Side-chain preferences of a nanobody against a bacterial SCP orthologue domain

The most distinctive residue of this site was a glutamate on a target helix, within reach of all three CDR loops of the starting nanobody (VHH). The target was a bacterial SCP orthologue domain-containing protein. All structures and effects here were computed, by comparing predicted interfaces, and none was measured.

Target sequence: MTDPLDAWLDGGAAPPRSVIKEAVKESLAALAETAPGHSVEVRVVPYAAIQCIEGPRHTRGTPPNTVECDARTWLGLATGRLNWTDAVRSGTVSASGSRAAEVADHLPLR

Starting nanobody: DVQLVESGGGLVQPGGSLRLSCAASGFTLRFSSLGWFRQAPGKEREFIGAIGRINDKTYYADSEQGRFTISRDNSKNTLYLQMNSLRPEDTAVYYCAKLEPTEKDLFEPEWYEYWGQGTLVTVSS

Modelled complex:
Amino acid sequence: MTDPLDAWLDGGAAPPRSVIKEAVKESLAALAETAPGHSVEVRVVPYAAIQCIEGPRHTRGTPPNTVECDARTWLGLATGRLNWTDAVRSGTVSASGSRAAEVADHLPLR
Amino acid sequence: DVQLVESGGGLVQPGGSLRLSCAASGFTLRFSSLGWFRQAPGKEREFIGAIGRINDKTYYADSEQGRFTISRDNSKNTLYLQMNSLRPEDTAVYYCAKLEPTEKDLFEPEWYEYWGQGTLVTVSS
């Protein structure tokens, strides 16, 4: 058995959607374990979102701290195949709010 | 479809060693937490140990600490259980299982969402 993500993330064919969804859910759970909290929301559209990073919860009426990207981008960041700064610069990661970039301190997830 | 397939069970003499494998398909081991359990005849399913999502941190039942080692090979999508100094009371069907994404309680079987079919280990003279 090989890691079903490696071929896709290295430029090959995508695995089934169920494989992608599970990998997104598990990697977001891993982020929440390394950086528990409610200050930043990471959204991997359309599969899942979690809150992470210690500090105050978002207050209504102020801009939230959010990170948004698709699954390939997120899994590339999580595995170390993509650099956070390059992804934000290119627009493949949408990072909003003064604390959103703190997610990069916990990447890659291994 | 998520599948877990255990292999490597068999007959071994007391004091011997055995390595079990758990081949995963339909998900990546790389961000998952997985555990090993066993069930001896007439007994309840018993936690052996587990591996966490990050840094390959491992956790073991107090009774098994030191004899068993859990590891994984992410490139092969495979979890392992190395068992040493085996005793007749280790005779059981051994299962690997995948923890739910949102659960952190590694010790309780109710939080494991997918299970393999099991592999029989018999320790006998």
């Amino acid at each position: 058995m090989t890691d079903p993500l490696d071929a896709w993330l290295d430029g090959g064919a995508a695995p089934p959607r169920s494989v992608i969804k599970e990998a997104v859910k598990e990697s977001l759970a891993a982020l929440a374990e390394t950086a528990p909290g409610h200050s930043v929301e990471v959204r991997v559209v359309p599969y899942a979102a979690i809150q992470c990073i210690e500090g105050p919860r978002h207050t209504r009426g102020t801009p939230p701290n959010t990170v948004e990207c698709d699954a390939r981008t997120w899994l590339g960041l999580a595995t170390g195949r993509l650099n956070w700064t390059d992804a934000v610069r290119s627009g493949t990661v949408s990072a909003s709010g003064s604390r959103a970039a703190e997610v990069a301190d916990h990447l890659p997830l291994r | 479809d998520v599948q877990l397939v255990e292999s490597g069970g068999g007959l071994v003499q007391p004091g011997g060693s055995l390595r079990l494998s758990c081949a995963a398909s339909g998900f990546t081991l790389r961000f998952s937490s997985l555990g090993w359990f066993r069930q001896a005849p007439g007994k309840e399913r018993e936690f052996i140990g587990a591996i966490g999502r990050i840094n390959d941190k491992t956790y073991y039942a107090d009774s098994e600490q030191g004899r068993f080692t859990i590891s994984r090979d992410n490139s092969k999508n495979t979890l392992y259980l190395q068992m040493n100094s085996l005793r007749p009371e280790d005779t059981a069907v051994y299962y690997c299982a995948k923890l739910e994404p949102t659960e952190k309680d590694l010790f309780e079987p109710e939080w494991y969402e997918y299970w393999g079919q099991g592999t029989l280990v018999t320790v006998s003279s």

Numbering runs sequentially along each chain and follows no antibody scheme. The glutamate was target E26, which formed salt bridges with binder R53 and K98 and lay against binder F31 and P101. R53 also paired with target E33, and K98 with target E22, while the binder's own E113 sat near the like charges of E22 and E26. CDR1 and nearby framework residues met the target's N-terminal stretch around D3, and CDR2 reached its C-terminal R110. Each trial mutated the current lead, meaning the best design up to that point, and was compared with it.

1. R30S, in CDR1, lowered predicted affinity. The arginine had formed a salt bridge with target D3, although it also sat near the positive charge of target R81. Serine is short and uncharged, and the variant could not be placed with confidence. Losing the bridge probably cost more than any relief from repulsion could repay.

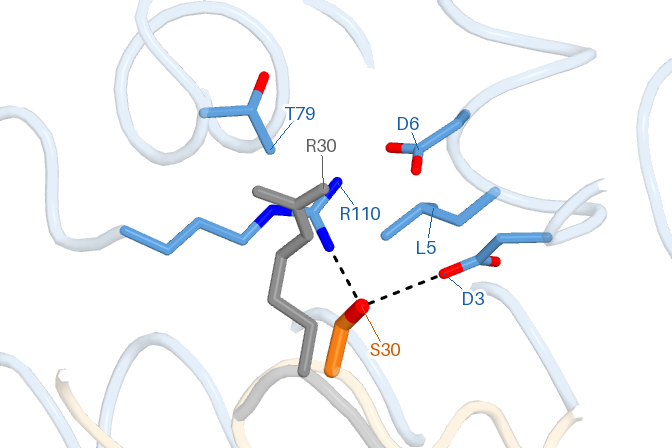
R30S near target D3, D6 and T79, with the old side chain in gray, the new one in orange and target residues in blue. Only one of the repeated predictions is pictured each time, with dashes for its possible hydrogen bonds; the description keeps to bonds found in a majority of the models.

2. F31T, at the next CDR1 position, was predicted to be deleterious. The phenylalanine ring had nestled among target E26, S27, A78, T79 and L109. No reliable binding mode emerged with threonine, which was presumably too small to fill that space. The starting design remained the current lead.

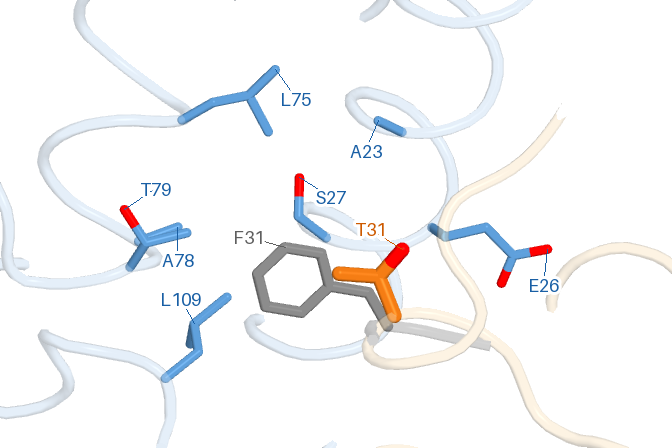
F31T overlaid on the earlier design's pose, among target E26, S27, A78, T79 and L109.

3. T102F, in CDR3, raised predicted affinity. Threonine had made no consistent contact, whereas phenylalanine lay against target K25, A29 and I50. Alanine, isoleucine and the hydrocarbon stem of a lysine offer a nonpolar surface, and the larger ring apparently had the reach to cover it. This variant became the current lead.

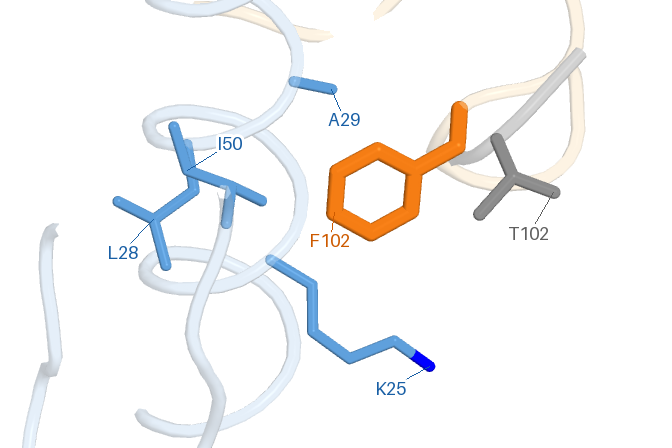
T102F beside target K25, L28, A29 and I50.

4. R30G gave a much lower predicted affinity. In the current lead, this CDR1 arginine formed salt bridges with target D3 and D6 and rested on T79. The glycine variant had no dependable pose. Glycine removes the side chain and loosens the backbone, and either effect could have contributed.

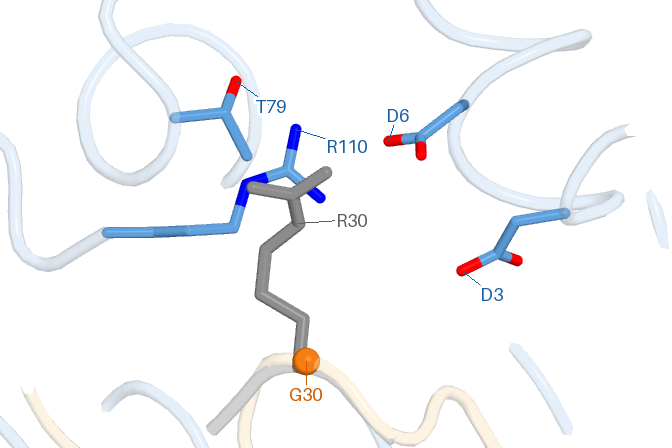
R30G with target D3, D6, T79 and R110.

5. T28Y, also in CDR1, was predicted to be deleterious. Threonine had hydrogen-bonded to target D3 while touching L5 and A23. With tyrosine, the placement of the binder was uncertain. Tyrosine keeps a hydroxyl but carries it at the far end of a ring, so it was probably unable to make the same short-range bond.

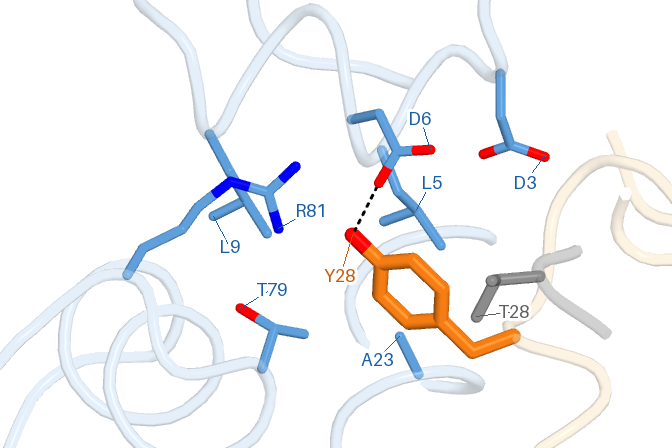
T28Y amid target residues including D3, L5, D6 and A23.

6. S32H caused a large drop in predicted affinity. This CDR1 serine had only grazed target E26, and the histidine variant yielded no trustworthy contacts to compare. Lost contacts therefore explain little. One possibility is that the ring crowded the busy area around E26, where a small residue may be useful simply because it fits.

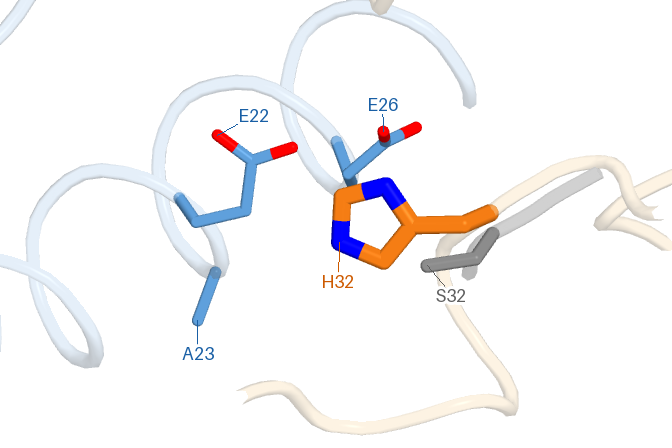
S32H superimposed on the earlier design's pose, next to target E22, A23 and E26.

7. R30Q was predicted to be strongly deleterious. Arginine had tied CDR1 to target D3, D6 and T79, and no convincing arrangement replaced that one. Glutamine is fairly long and can donate hydrogen bonds, but it has no charge. This suggested that polarity alone was not enough opposite the aspartates.

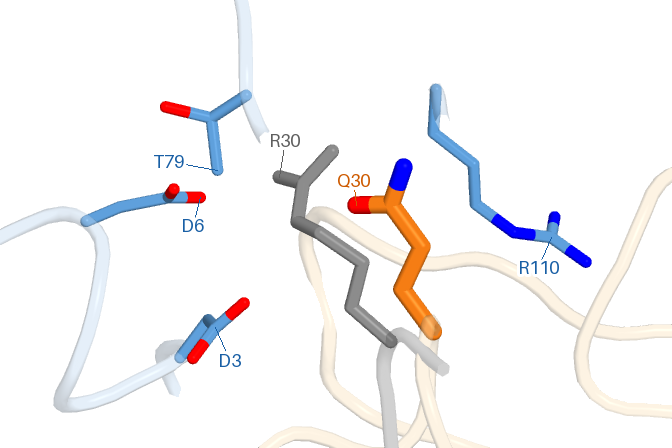
R30Q laid over the earlier design's pose, with target D3, D6, T79 and R110.

8. With F31Y in CDR1, predicted affinity was far lower. Phenylalanine had fitted between target E26 and S27 on one side and A78, T79 and L109 nearby, while the tyrosine complex was too uncertain to interpret. The only chemical difference is a hydroxyl, so the pocket may have lacked either room or a hydrogen-bond partner for it. Together with F31T, this pointed to a close fit around the plain ring.

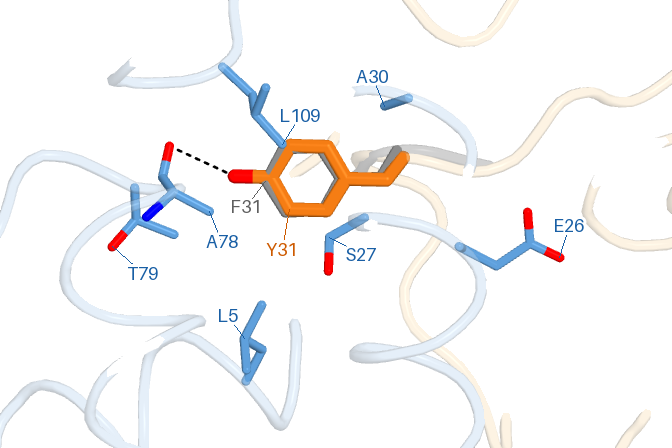
F31Y surrounded by target E26, S27, A30, A78, T79 and L109.

9. R30E sharply reduced predicted affinity. The mutation put a negative charge where CDR1 had paired with target D3 and D6, and the binder no longer settled into a clear position. Repulsion from the aspartates is plausible. However, neutral replacements had also fared badly, so losing arginine may have been sufficient.

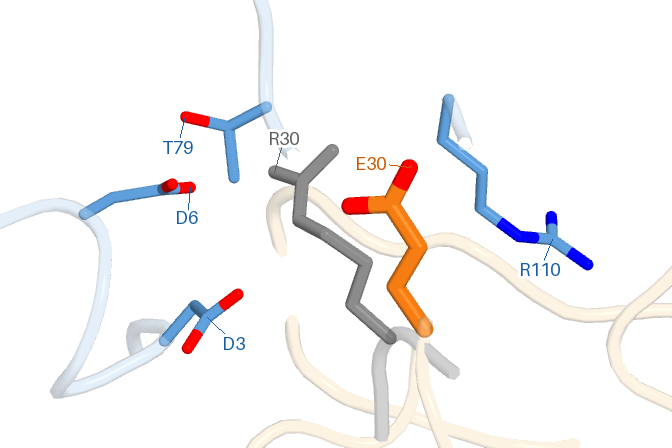
R30E mapped onto the earlier design's pose, near target D3, D6, T79 and R110.

10. N55E, in CDR2, was predicted to be neutral. Asparagine had made only marginal contact with target R110. Glutamate leaned against that residue and gained a backbone-to-backbone hydrogen bond with it, but formed no salt bridge despite the opposite charges. Extra contact with a chain end, which is often mobile, may be worth little. The mutation was not carried forward.

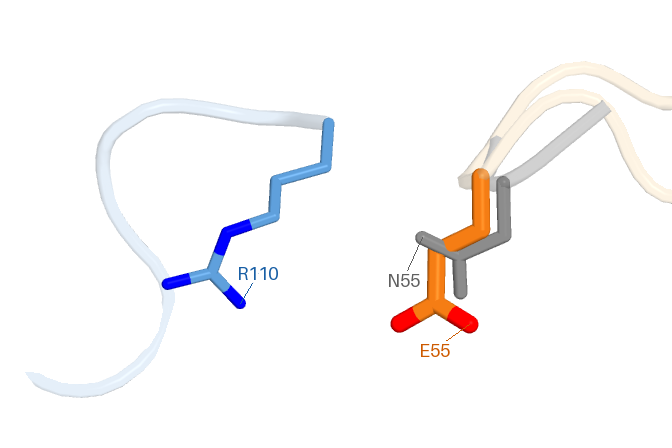
N55E next to target R110.

11. For R30I, the prediction was strongly deleterious. The CDR1 arginine had combined salt bridges to target D3 and D6 with packing against T79. Isoleucine could in principle supply packing, but it offers nothing to a carboxylate, and its own contacts could not be assigned reliably. Hydrophobic bulk seemed to be no substitute for a long, positive side chain.

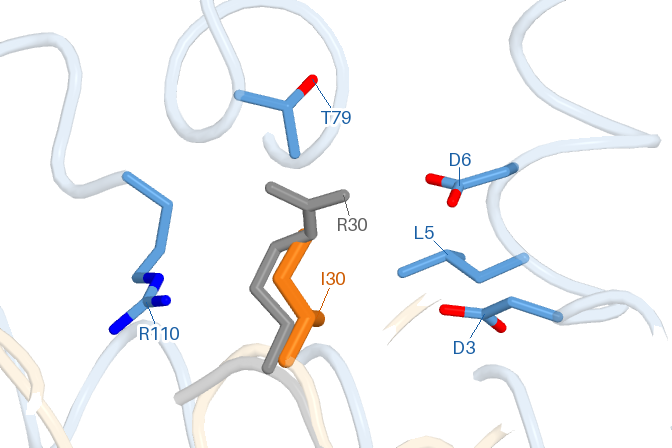
R30I with target D3, L5, D6, T79 and R110.

12. D56F, in CDR2, left predicted affinity lower. The aspartate had formed a salt bridge with target R110 in the starting design, but only brushed it in the current lead. The variant lacked a well-defined pose, so the contacts give no firm explanation. A loose electrostatic attraction may have been lost, or the ring may have disturbed the loop.

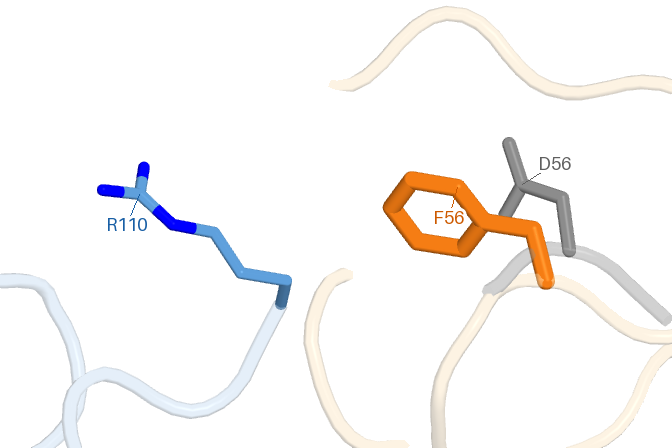
D56F alongside target R110.

13. T28S, in CDR1, was predicted to be beneficial. Serine kept the hydrogen bond to target D3 and the contact with L5, and it touched P4 where threonine had touched A23. Dropping a methyl group may have let the loop sit more comfortably against the target's N-terminal stretch. A preference for a compact hydroxyl residue would also fit the T28Y result. S28 joined F102 in the current lead.

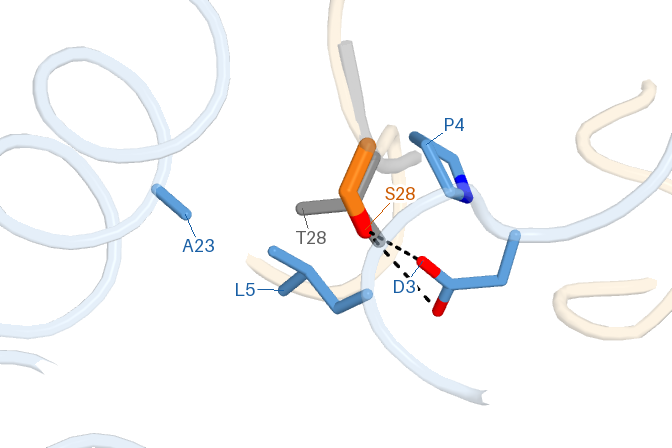
T28S among target D3, P4, L5 and A23.

14. P101I, in CDR3, made predicted affinity much lower. Proline had rested against target K25 and E26, and the isoleucine variant could not be positioned with any certainty. Both side chains are nonpolar, so the difference probably lay in proline's compact shape or in the restraint it places on the backbone.

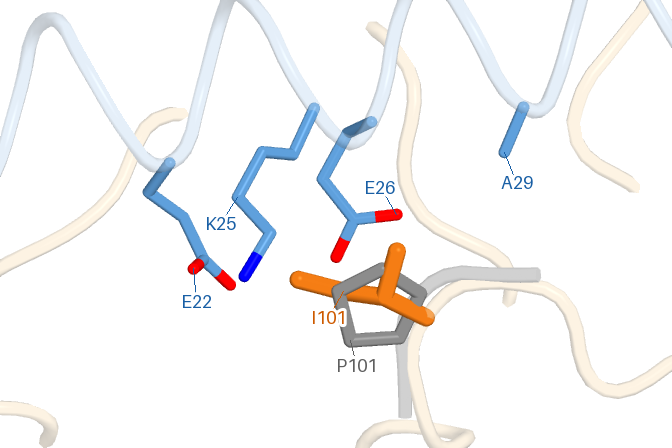
P101I facing target E22, K25, E26 and A29.

15. E100P, one position earlier in CDR3, gave a higher predicted affinity. Neither residue did more than skim target E26, and the contact changes appeared elsewhere. Binder P101 gained packing against target E22, and binder E113 was no longer close to target E22 and E26. Proline may have steadied the loop, and removing a negative charge near an acidic helix may also have helped; this trial could not separate the two. P100 was kept in the current lead.

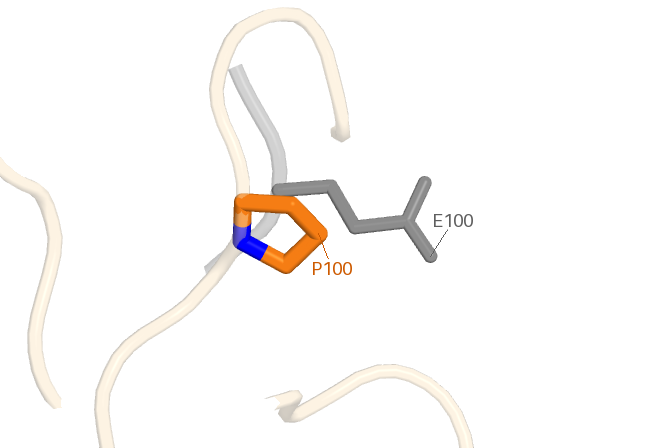
E100P on the binder, with no target residue near enough to be drawn.

16. W111N, further along CDR3, left predicted affinity essentially unchanged. Neither tryptophan nor asparagine had a persistent contact with the target, which probably explains why so large a change in size mattered so little. Binder E113 came near target E22 again, without an evident net cost. The current lead retained W111.

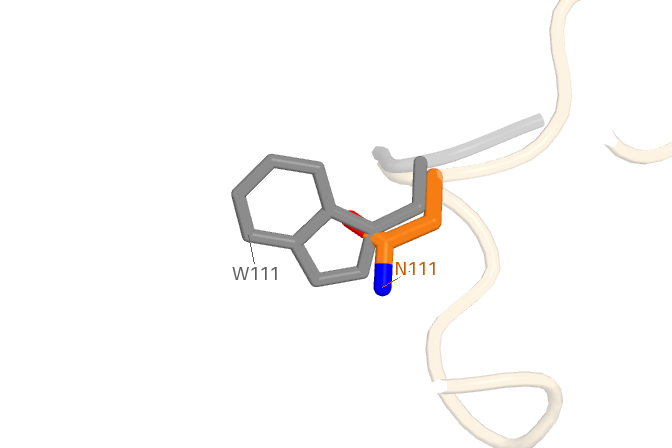
W111N, with no target residue within drawing range.

17. F102I was predicted to be deleterious. In the current lead, this CDR3 ring covered target L28, A29 and I50. Isoleucine made no lasting contact, and neighbouring binder P101 lost its packing against target E22. Like the original threonine, isoleucine is shorter than phenylalanine and branches near the backbone, so the patch seemed to require reach as well as hydrophobicity. F102 stayed.

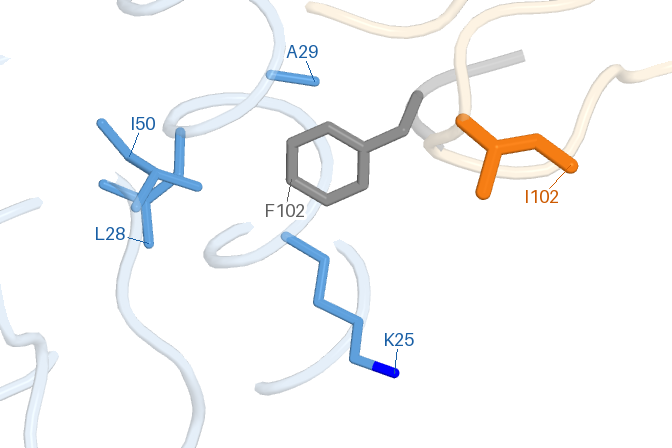
F102I with target K25, L28, A29 and I50.

18. E108R, in CDR3, was predicted to be beneficial. Neither side chain engaged the target consistently, and the only contact change was that binder E113 moved near the like charge of target E22. The contacts do not explain the gain. Reversing the charge may have improved long-range attraction to an acidic site, or altered interactions within the loop. R108 was carried into the current lead.

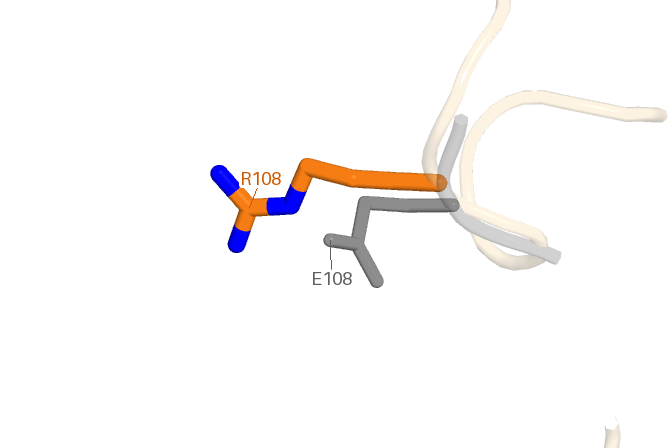
E108R on the binder, with no target residue close enough to show.

19. P101I, now on the lead containing P100 and R108, was predicted to be strongly deleterious. This time the contacts could be read. Isoleucine still touched target K25 and E26 but lost proline's contact with E22. Packing also disappeared between binder F31 and target T79, binder K98 and target E22, and binder F102 and target L28, although binder I54 gained contact with target E33. Such scattered changes suggested that P101 helped seat the whole binder against the helix.

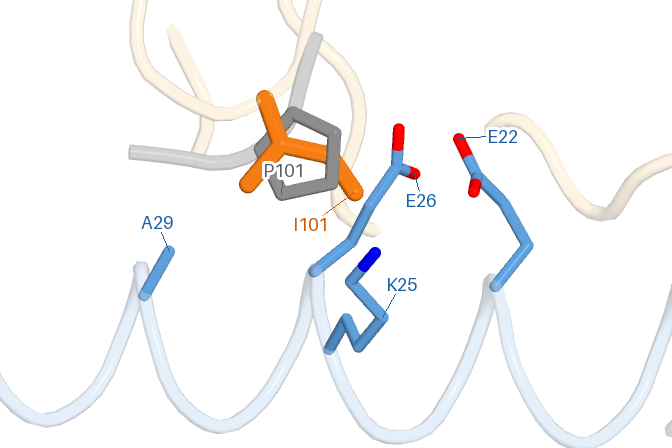
P101I in the later background, opposite target E22, K25, E26 and A29.

The best design overall was the lead from trial 18, T28S/E100P/T102F/E108R. Its predicted affinity was much higher than that of the starting nanobody, and its interface was modelled with confidence.

Final nanobody: DVQLVESGGGLVQPGGSLRLSCAASGFSLRFSSLGWFRQAPGKEREFIGAIGRINDKTYYADSEQGRFTISRDNSKNTLYLQMNSLRPEDTAVYYCAKLPPFEKDLFRPEWYEYWGQGTLVTVSS

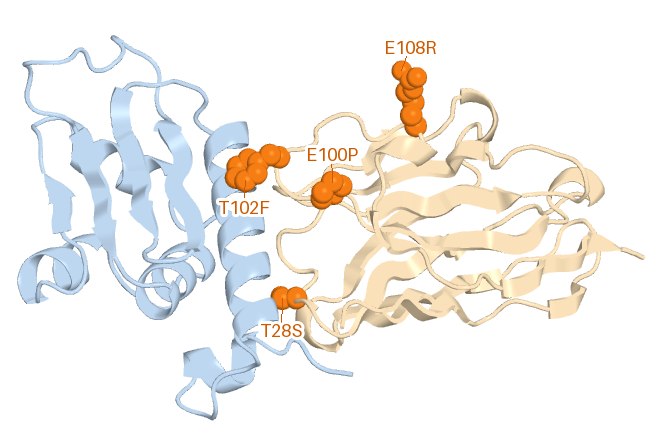
The whole final complex, with the target in pale blue, the binder in pale orange and the side chains of T28S/E100P/T102F/E108R as orange spheres.

Against this target, the predictions favored a very specific CDR1. Binder position 30 needed arginine opposite target D3 and D6, since small, polar, acidic and hydrophobic replacements all fared worse. Position 31 preferred phenylalanine in the pocket lined by target S27, A78, T79 and L109. Position 28 did best with a small hydroxyl side chain, serine, bonded to target D3.

In CDR3, the predictions favored prolines at 100 and 101, followed by a phenylalanine at 102 that could reach target L28, A29 and I50. Arginine was preferred to glutamate at 108, for no visible reason at the interface. Binder R53 and K98 supplied the positive partners for target E22, E26 and E33 in the final model, although neither was tested by mutation.

The changes to avoid were replacing binder R30 or P101, shrinking F31 or adding a hydroxyl to it, shortening F102, and putting a bulky ring at 28, 32 or 56. The single substitutions tried at 55 and 111 made little difference. Overall, the models favored positive side chains facing the target's acidic residues, closely fitted phenyl rings on its nonpolar patches, and compact residues beside them.